Reviewing a minibinder against an Entamoeba Rho-GAP domain-containing protein

The starting design is a 64-residue minibinder that lays two helices against a largely helical face of its target, a Rho-GAP domain-containing protein from Entamoeba. All structures and binding outcomes here are computed, not measured.

Starting design: MERSKEEIIKAIEAFVKFLYERIEEYRKNYKDSDDDDDDDDERIFRFLERIAERLKKLIEFFRQ

Target: MSTTLNEIPISTQLVKIIDYIYRKGLDTPCMLLVRGNDKEMMEVKHLLHNGESLCGKKYNVHSLCGLLVSQINSVPPIIPTEFTTQGMSMESRDFCSLLYKKLPTYNFNTFYYILSFLRELLVHSEKNGLTSDQLAQMGVGMFVPQRDPYCSQTTPVTEKYTSFIKDVLDLNLM

The two are predicted to dock like this:
Amino acid sequence: MSTTLNEIPISTQLVKIIDYIYRKGLDTPCMLLVRGNDKEMMEVKHLLHNGESLCGKKYNVHSLCGLLVSQINSVPPIIPTEFTTQGMSMESRDFCSLLYKKLPTYNFNTFYYILSFLRELLVHSEKNGLTSDQLAQMGVGMFVPQRDPYCSQTTPVTEKYTSFIKDVLDLNLM
Amino acid sequence: MERSKEEIIKAIEAFVKFLYERIEEYRKNYKDSDDDDDDDDERIFRFLERIAERLKKLIEFFRQ
């Protein structure tokens, strides 16, 4: 059971969602800041569950972003609580080292792929309007447990890990 | 629980392999992805290549 999951490098559905957003919507203003259409989100979820292609279909990019966030939050956190508790006392570079050494491969690959997507959004900030602060806030919502990624609450944990993600984006730490 | 440098490198190499396999999949389907003219499939190749190149630099870091 768990052995089979360890053979999969990253969720195929996650990759398909991110790739669609990257191909079709990288320059979309306010991406990841607004919720999409629930009907479209459920339709895309159904297609992906059945292994169907999104090719030739046109969806609102915000619906794909909403589905991305929903899928990430429907499973255990990419960075489990044991890591975020331990990392509270660490400088950003040391926390990177902890993740390399101890984060399971599936979680690390997922984290790195999403982080890379956030980097691409930052490169396109002139058109999409997203800053490293906004991307870091959304990143903590995707990587670390929160009540609602669209309505972040400032806590010591969210503040620490927003700063970590901002450091990674601004200083290219990973 | 804590992985050695060799184990970390091996895991990253597997991820790099996955990315190149995905690039090849996109190349095979490049001309078949004919949904509209504003679709820039070249972007996705560059995205995946940038990830792979960063991971290769990370491997070099761990080998030192």

Near the binder's N-terminus, Arg3 hydrogen-bonds to the target's backbone at Tyr100, Lys101 and Leu103, and also to Thr105. Along the first helix, Phe15, Phe18 and Leu19 rest against the target's Asn109, Pro9 and Tyr113 respectively. The second helix sets Phe47 and Ile51 on a patch that includes the target's Tyr112, Tyr113 and Ser116, with salt bridges around it. This design is the initial parent sequence; each mutant is compared with the current parent and replaces it only by improving on it.

With L19F+R54W, predicted affinity is far lower. In the second helix, Trp54 trades the arginine's contact with target Arg119 and hydrogen bond to Asn172 for packing against Tyr112, Ser116, Asn172 and Met174. Binder Phe19 still meets target Tyr113, but the pose shifts and binder Phe18 leaves target Pro9 and Ile10. The added bulk may not fit the original arrangement.

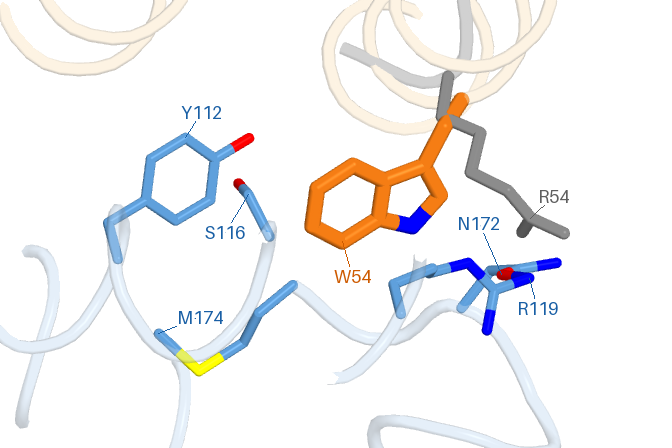
R54W near target Tyr112, Arg119 and Met174, with the old binder laid onto the new pose, the old side chain gray, the new one orange and target residues blue. The close-ups each come from a single predicted structure, whose polar contacts are dashed; some don't hold up in repeat predictions, and the text doesn't count them.

R43I+I51Q also gives a much lower predicted affinity. Binder Arg43 had a salt bridge to target Asp27 and lay against Tyr22, whereas isoleucine only grazes the surface. Binder Gln51 keeps the isoleucine's neighbors, target Tyr112, Tyr113 and Ser116, but puts a polar amide against aromatic rings. Either change could account for the loss.

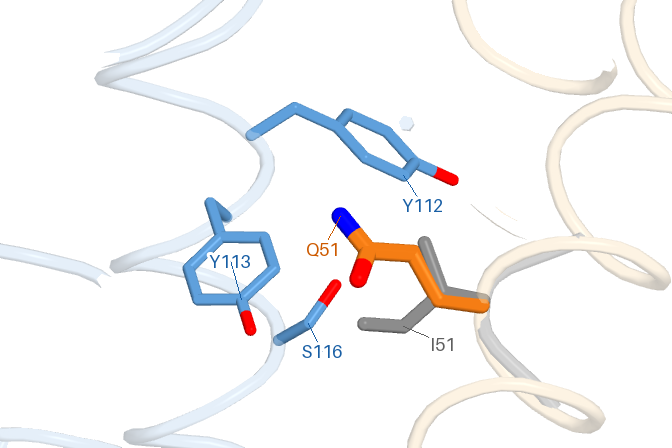
I51Q beside target Tyr112, Tyr113 and Ser116.

S33W+D39F leaves predicted affinity about the same. These binder positions, in the connecting loop and early second helix, had no stable target contact. Both new rings reach target Tyr20 and Arg23, yet the extra contact brings no evident gain, and the parent sequence stays.

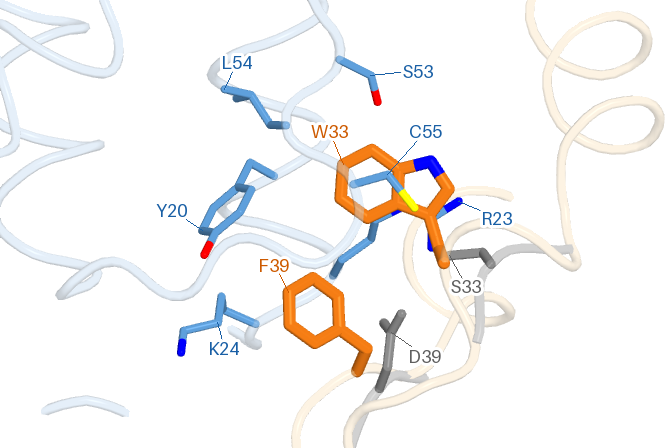
D39F and S33W with target Tyr20, Arg23, Lys24 and Cys55.

Predicted affinity is far lower for I51K+R54Y. Binder Lys51 hydrogen-bonds to target Ser116 but loses Tyr113, while Tyr54 only brushes the target and gives up the hydrogen bond to Asn172. Burying a charge is costly, and together with the glutamine mutant this suggests that position 51 suits a hydrophobic side chain, though neither change was made alone.

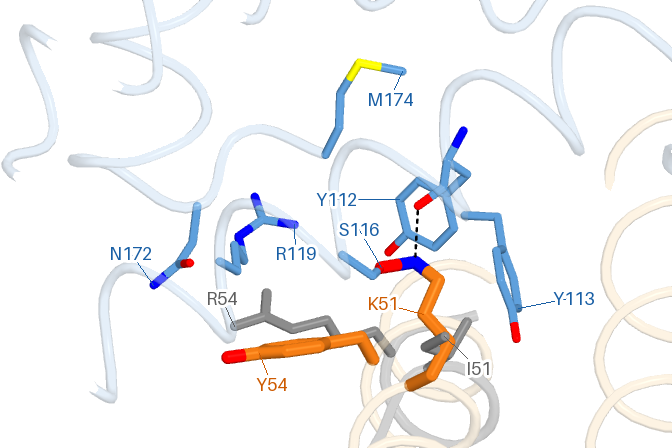
R54Y and I51K near target Tyr112, Tyr113, Ser116 and Asn172.

A11M+D41Y has higher predicted affinity and becomes the parent sequence. In the first helix, Met11 keeps the alanine's contact with target Thr105 and extends to Phe108, a natural partner for a flexible hydrophobic chain. In the second, Tyr41 replaces a salt bridge to target Arg23 with packing and a hydrogen bond to the same residue. Either or both may supply the gain.

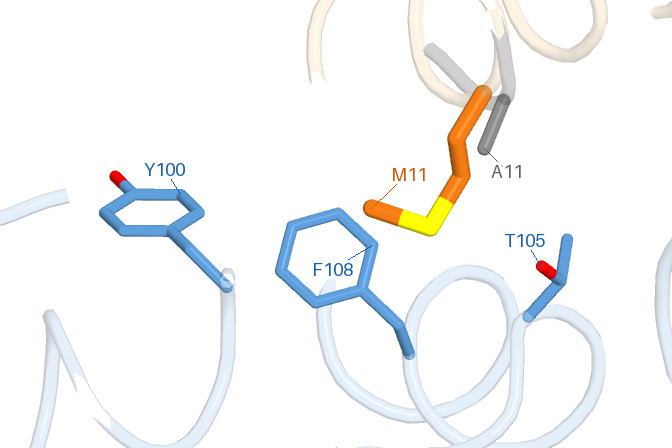
A11M with target Tyr100, Thr105 and Phe108.

For F15A+I44F+L48I+R54S, predicted affinity is essentially unchanged, so the parent is kept. Binder Ala15 gives up most of the ring's contact with target Ile10, Asn109, Tyr112 and Tyr113, while Phe44 and Ile48 both add contact with target Tyr22. Binder Ser54 removes a positive charge from beside target Arg119. Gains may offset losses, or positions 15 and 54 may simply tolerate small residues.

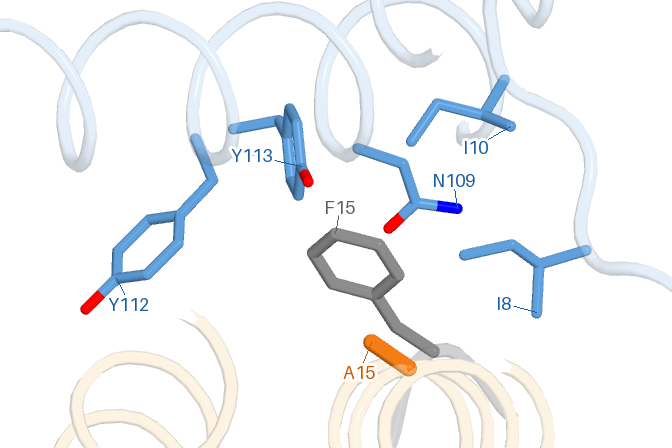
F15A near target Ile10, Asn109, Tyr112 and Tyr113.

F15Y+I44S+F47L+L55R lowers predicted affinity. Binder Tyr15, Ser44 and Arg55 all form new hydrogen bonds to the target's backbone. However, Ser44 loses the isoleucine's packing, and Leu47 no longer reaches target Ile18, Tyr113, Ser116 or Phe117. The polar gains apparently fail to make up for thinner packing at the center.

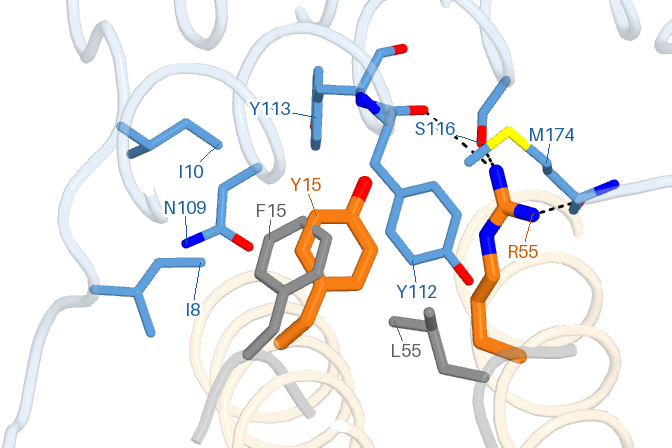
F15Y and L55R with target Tyr112, Tyr113, Ser116 and Met174.

Predicted affinity is higher with F18Y+I44L+F47W+R54K, which is carried forward as the parent sequence. Binder Trp47 touches the same target residues as the phenylalanine (Ile18, Tyr22, Tyr113, Ser116, Phe117 and Glu120), and its larger ring plausibly fills the site better. Binder Leu44 adds contact with target Tyr22, Tyr18 stays on target Pro9 and Ile10, and Lys54 hydrogen-bonds to target Asn172 while remaining near Arg119. The gain belongs to the combination.

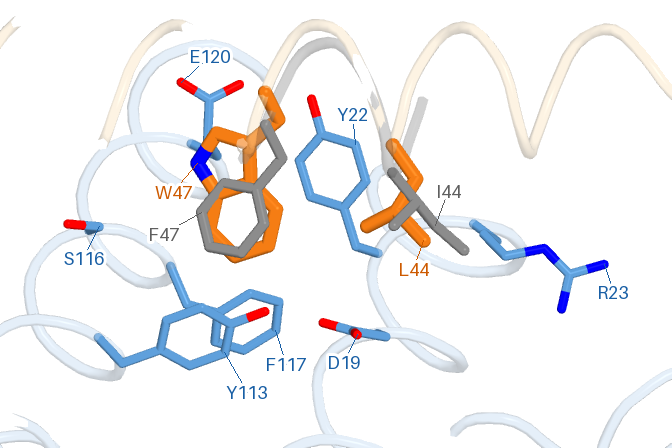
F47W and I44L among target Asp19, Tyr22, Arg23, Tyr113 and Phe117.

M1E+R3K+L19K+R22L brings a large drop in predicted affinity. Binder position 1 had little contact to lose, and Lys3 retains the bonds to the target's backbone, though not the one to Thr105. Binder Leu22 loses the salt bridge to target Asp19; Lys19 forms one instead, and swaps packing on target Tyr113 for a hydrogen bond. Binder Tyr18 leaves target Pro9 and Ile10, suggesting a disturbed fit along the first helix.

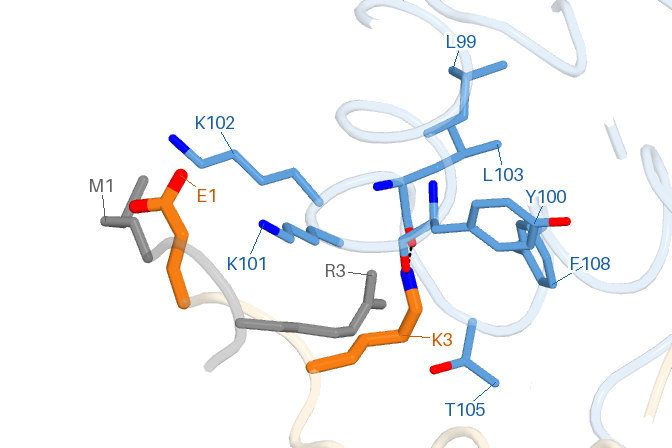
R3K and M1E near target Tyr100, Lys101, Leu103 and Thr105.

The mutant D40Y+L44I+W47M+F62Y has lower predicted affinity. Binder Met47 keeps only target Tyr22 and Glu120 from the tryptophan's broad site, and Ile44 keeps only target Arg23. Binder Tyr40 forfeits a salt bridge to target Lys24, while Tyr62 stays on target Tyr100. Reduced central packing is again a likely cause.

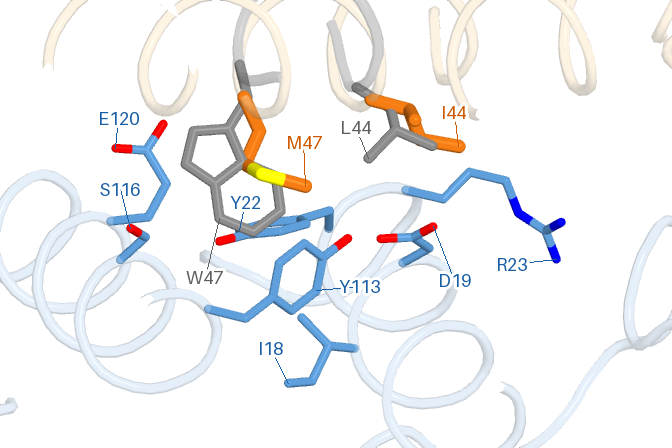
W47M and L44I with target Tyr22, Arg23, Tyr113 and Glu120.

Predicted affinity is lower for L44G+W47R+L58V+F62L as well. Binder Arg47 forms a salt bridge to target Asp19 and a hydrogen bond to Tyr113, but loses Ile18 and Phe117. Binder Gly44 has no side chain to pack and may loosen the helix. Farther along, Val58 still reaches target Tyr100 and Leu62 does not. The new charge pair seems a poor exchange for this much hydrophobic surface.

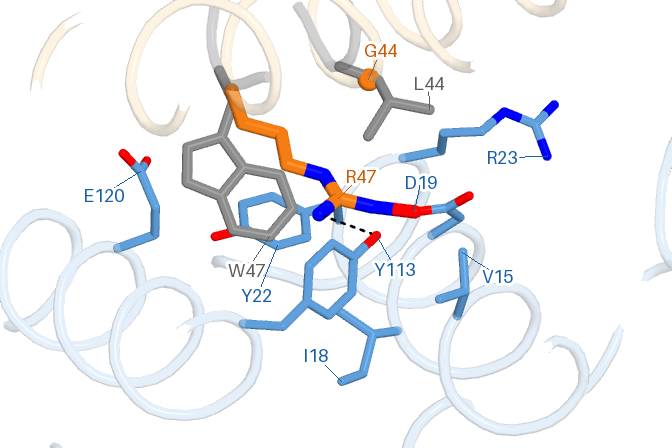
W47R and L44G near target Ile18, Asp19, Tyr22 and Tyr113.

With F15D+L19F, predicted affinity falls steeply. The pose shifts, binder Phe19 loses the leucine's contact with target Tyr113, and Asp15, no longer on the phenylalanine's site, hydrogen-bonds to target Ser116 near the like-charged Glu120. Since alanine was tolerated at position 15 in another combination, the charge or the change at 19 is a likelier cause than losing the ring.

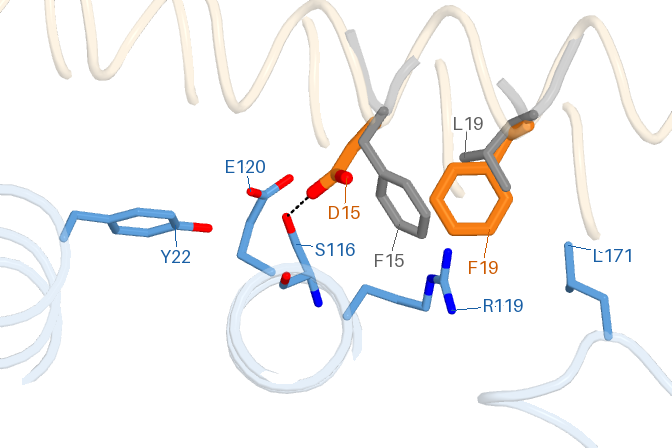
F15D and L19F near target Tyr22, Ser116 and Glu120, with the old binder laid onto the new pose.

R22D+Y41R makes little difference to predicted affinity, and the parent stands. Binder Asp22 replaces a salt bridge to target Asp19 with a like-charge pairing, and Arg41 loses the tyrosine's hold on target Arg23 and Cys55. The contacts do not explain this tolerance, which suggests that neither original residue is essential.

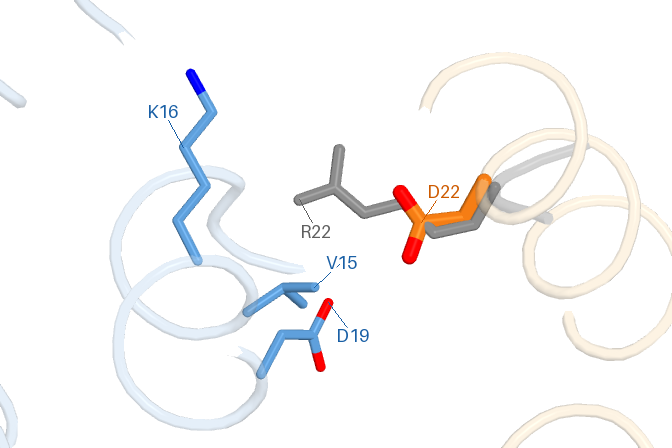
R22D beside target Val15, Lys16 and Asp19.

Predicted affinity is much lower for R3Y+L19P+D40E+R43K. The binder moves, and its Tyr3 lands on target Lys16, far from the arginine's hydrogen-bond partners. Binder Pro19 trades target Tyr113 for Tyr112 and probably distorts the first helix, since proline lacks a backbone NH. Binder Glu40 loses the salt bridge to target Lys24, and position 43 remains marginal.

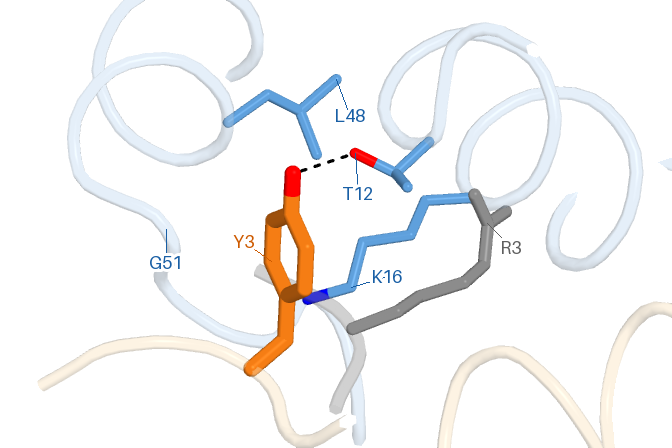
R3Y near target Thr12, Lys16 and Leu48, with the old binder laid onto the new pose.

R3L+D35K+R50L+F62K sharply lowers predicted affinity. The pose shifts, and binder Leu3, whose side chain cannot hydrogen-bond, only skims target Thr105. Binder Leu50 loses the salt bridge to target Glu120 and the hydrogen bond to Tyr22. Binder Lys62 still meets target Tyr100, and position 35 stays clear of the target. Losing both arginines' polar contacts is a plausible cause.

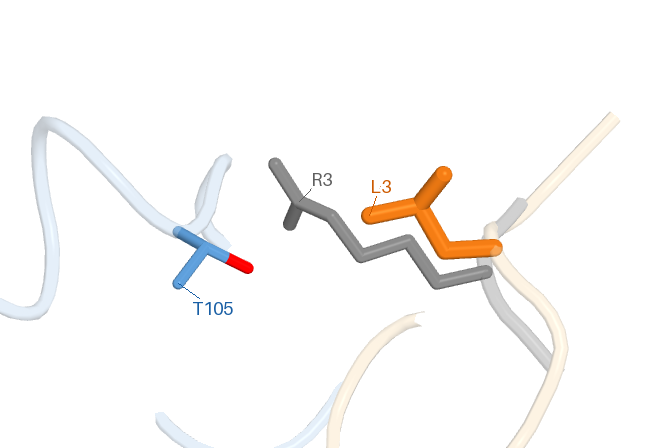
R3L beside target Thr105, with the old binder laid onto the new pose.

For R3Y+M11T+K54W+L55I, predicted affinity is far lower. No reliable binding arrangement emerges, so the new contacts cannot be read. The changes replace the binder residues that met target Thr105, Phe108, Asn172 and Tyr112, and both Tyr3 and Trp54 appeared in earlier mutants whose poses moved.

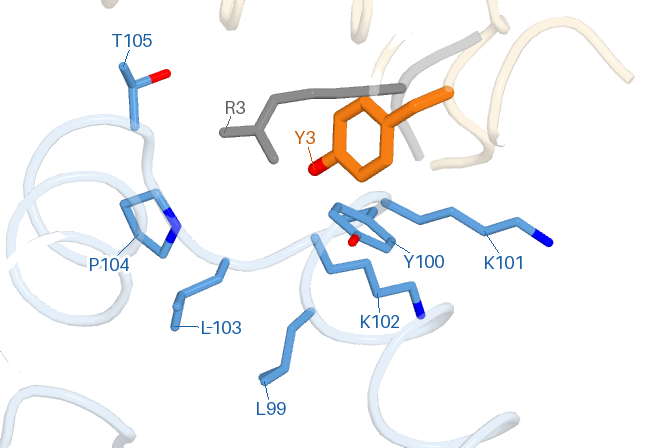
R3Y near target Tyr100, Lys101, Leu103 and Thr105, with the mutant laid onto the earlier design's pose.

The best design overall combines A11M+D41Y with F18Y+I44L+F47W+R54K. Its predicted affinity is higher than the starting design's, and its interface is modelled with confidence.

Final design: MERSKEEIIKMIEAFVKYLYERIEEYRKNYKDSDDDDDDDYERLFRWLERIAEKLKKLIEFFRQ

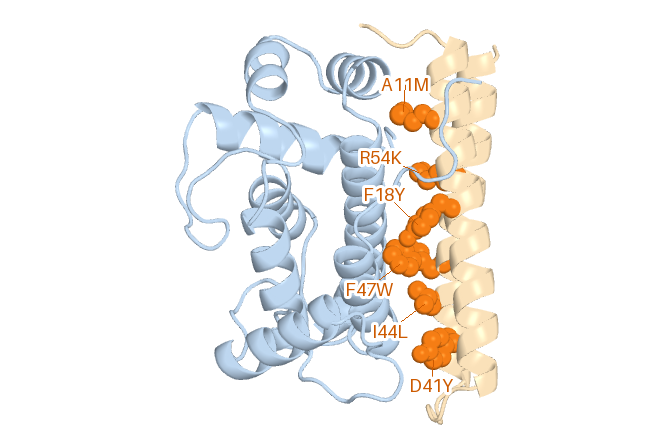
The whole final complex, with the target pale blue, the binder pale orange and side chains that differ from the start as orange spheres.

The predictions favor a binder with a well-packed hydrophobic center, although every inference comes from combined changes. Binder position 47 does best with a large aromatic, tryptophan in the best design, among target Ile18, Tyr22, Tyr113 and Phe117; mutants with leucine, methionine or arginine there all lose ground. Around it, the favored binder residues are a sizable hydrophobic one at 44, isoleucine at 51 against target Tyr112 and Tyr113, and leucine at 19 against Tyr113. Binder Met11 usefully reaches target Phe108, and Leu58 and Phe62 cover target Tyr100.

At the edges, the predictions favor keeping binder Arg3 for its hydrogen bonds around target Tyr100 to Thr105, since every mutant replacing it fares far worse, and, more tentatively, Arg50 opposite target Glu120. Binder positions 22 and 41 appear more forgiving, and added rings at 33 and 39 offer no clear benefit. The binder changes to avoid are polar or charged residues at 51, aromatics at 54, aspartate at 15, replacements of Leu19, and trades of central packing for new hydrogen bonds or salt bridges.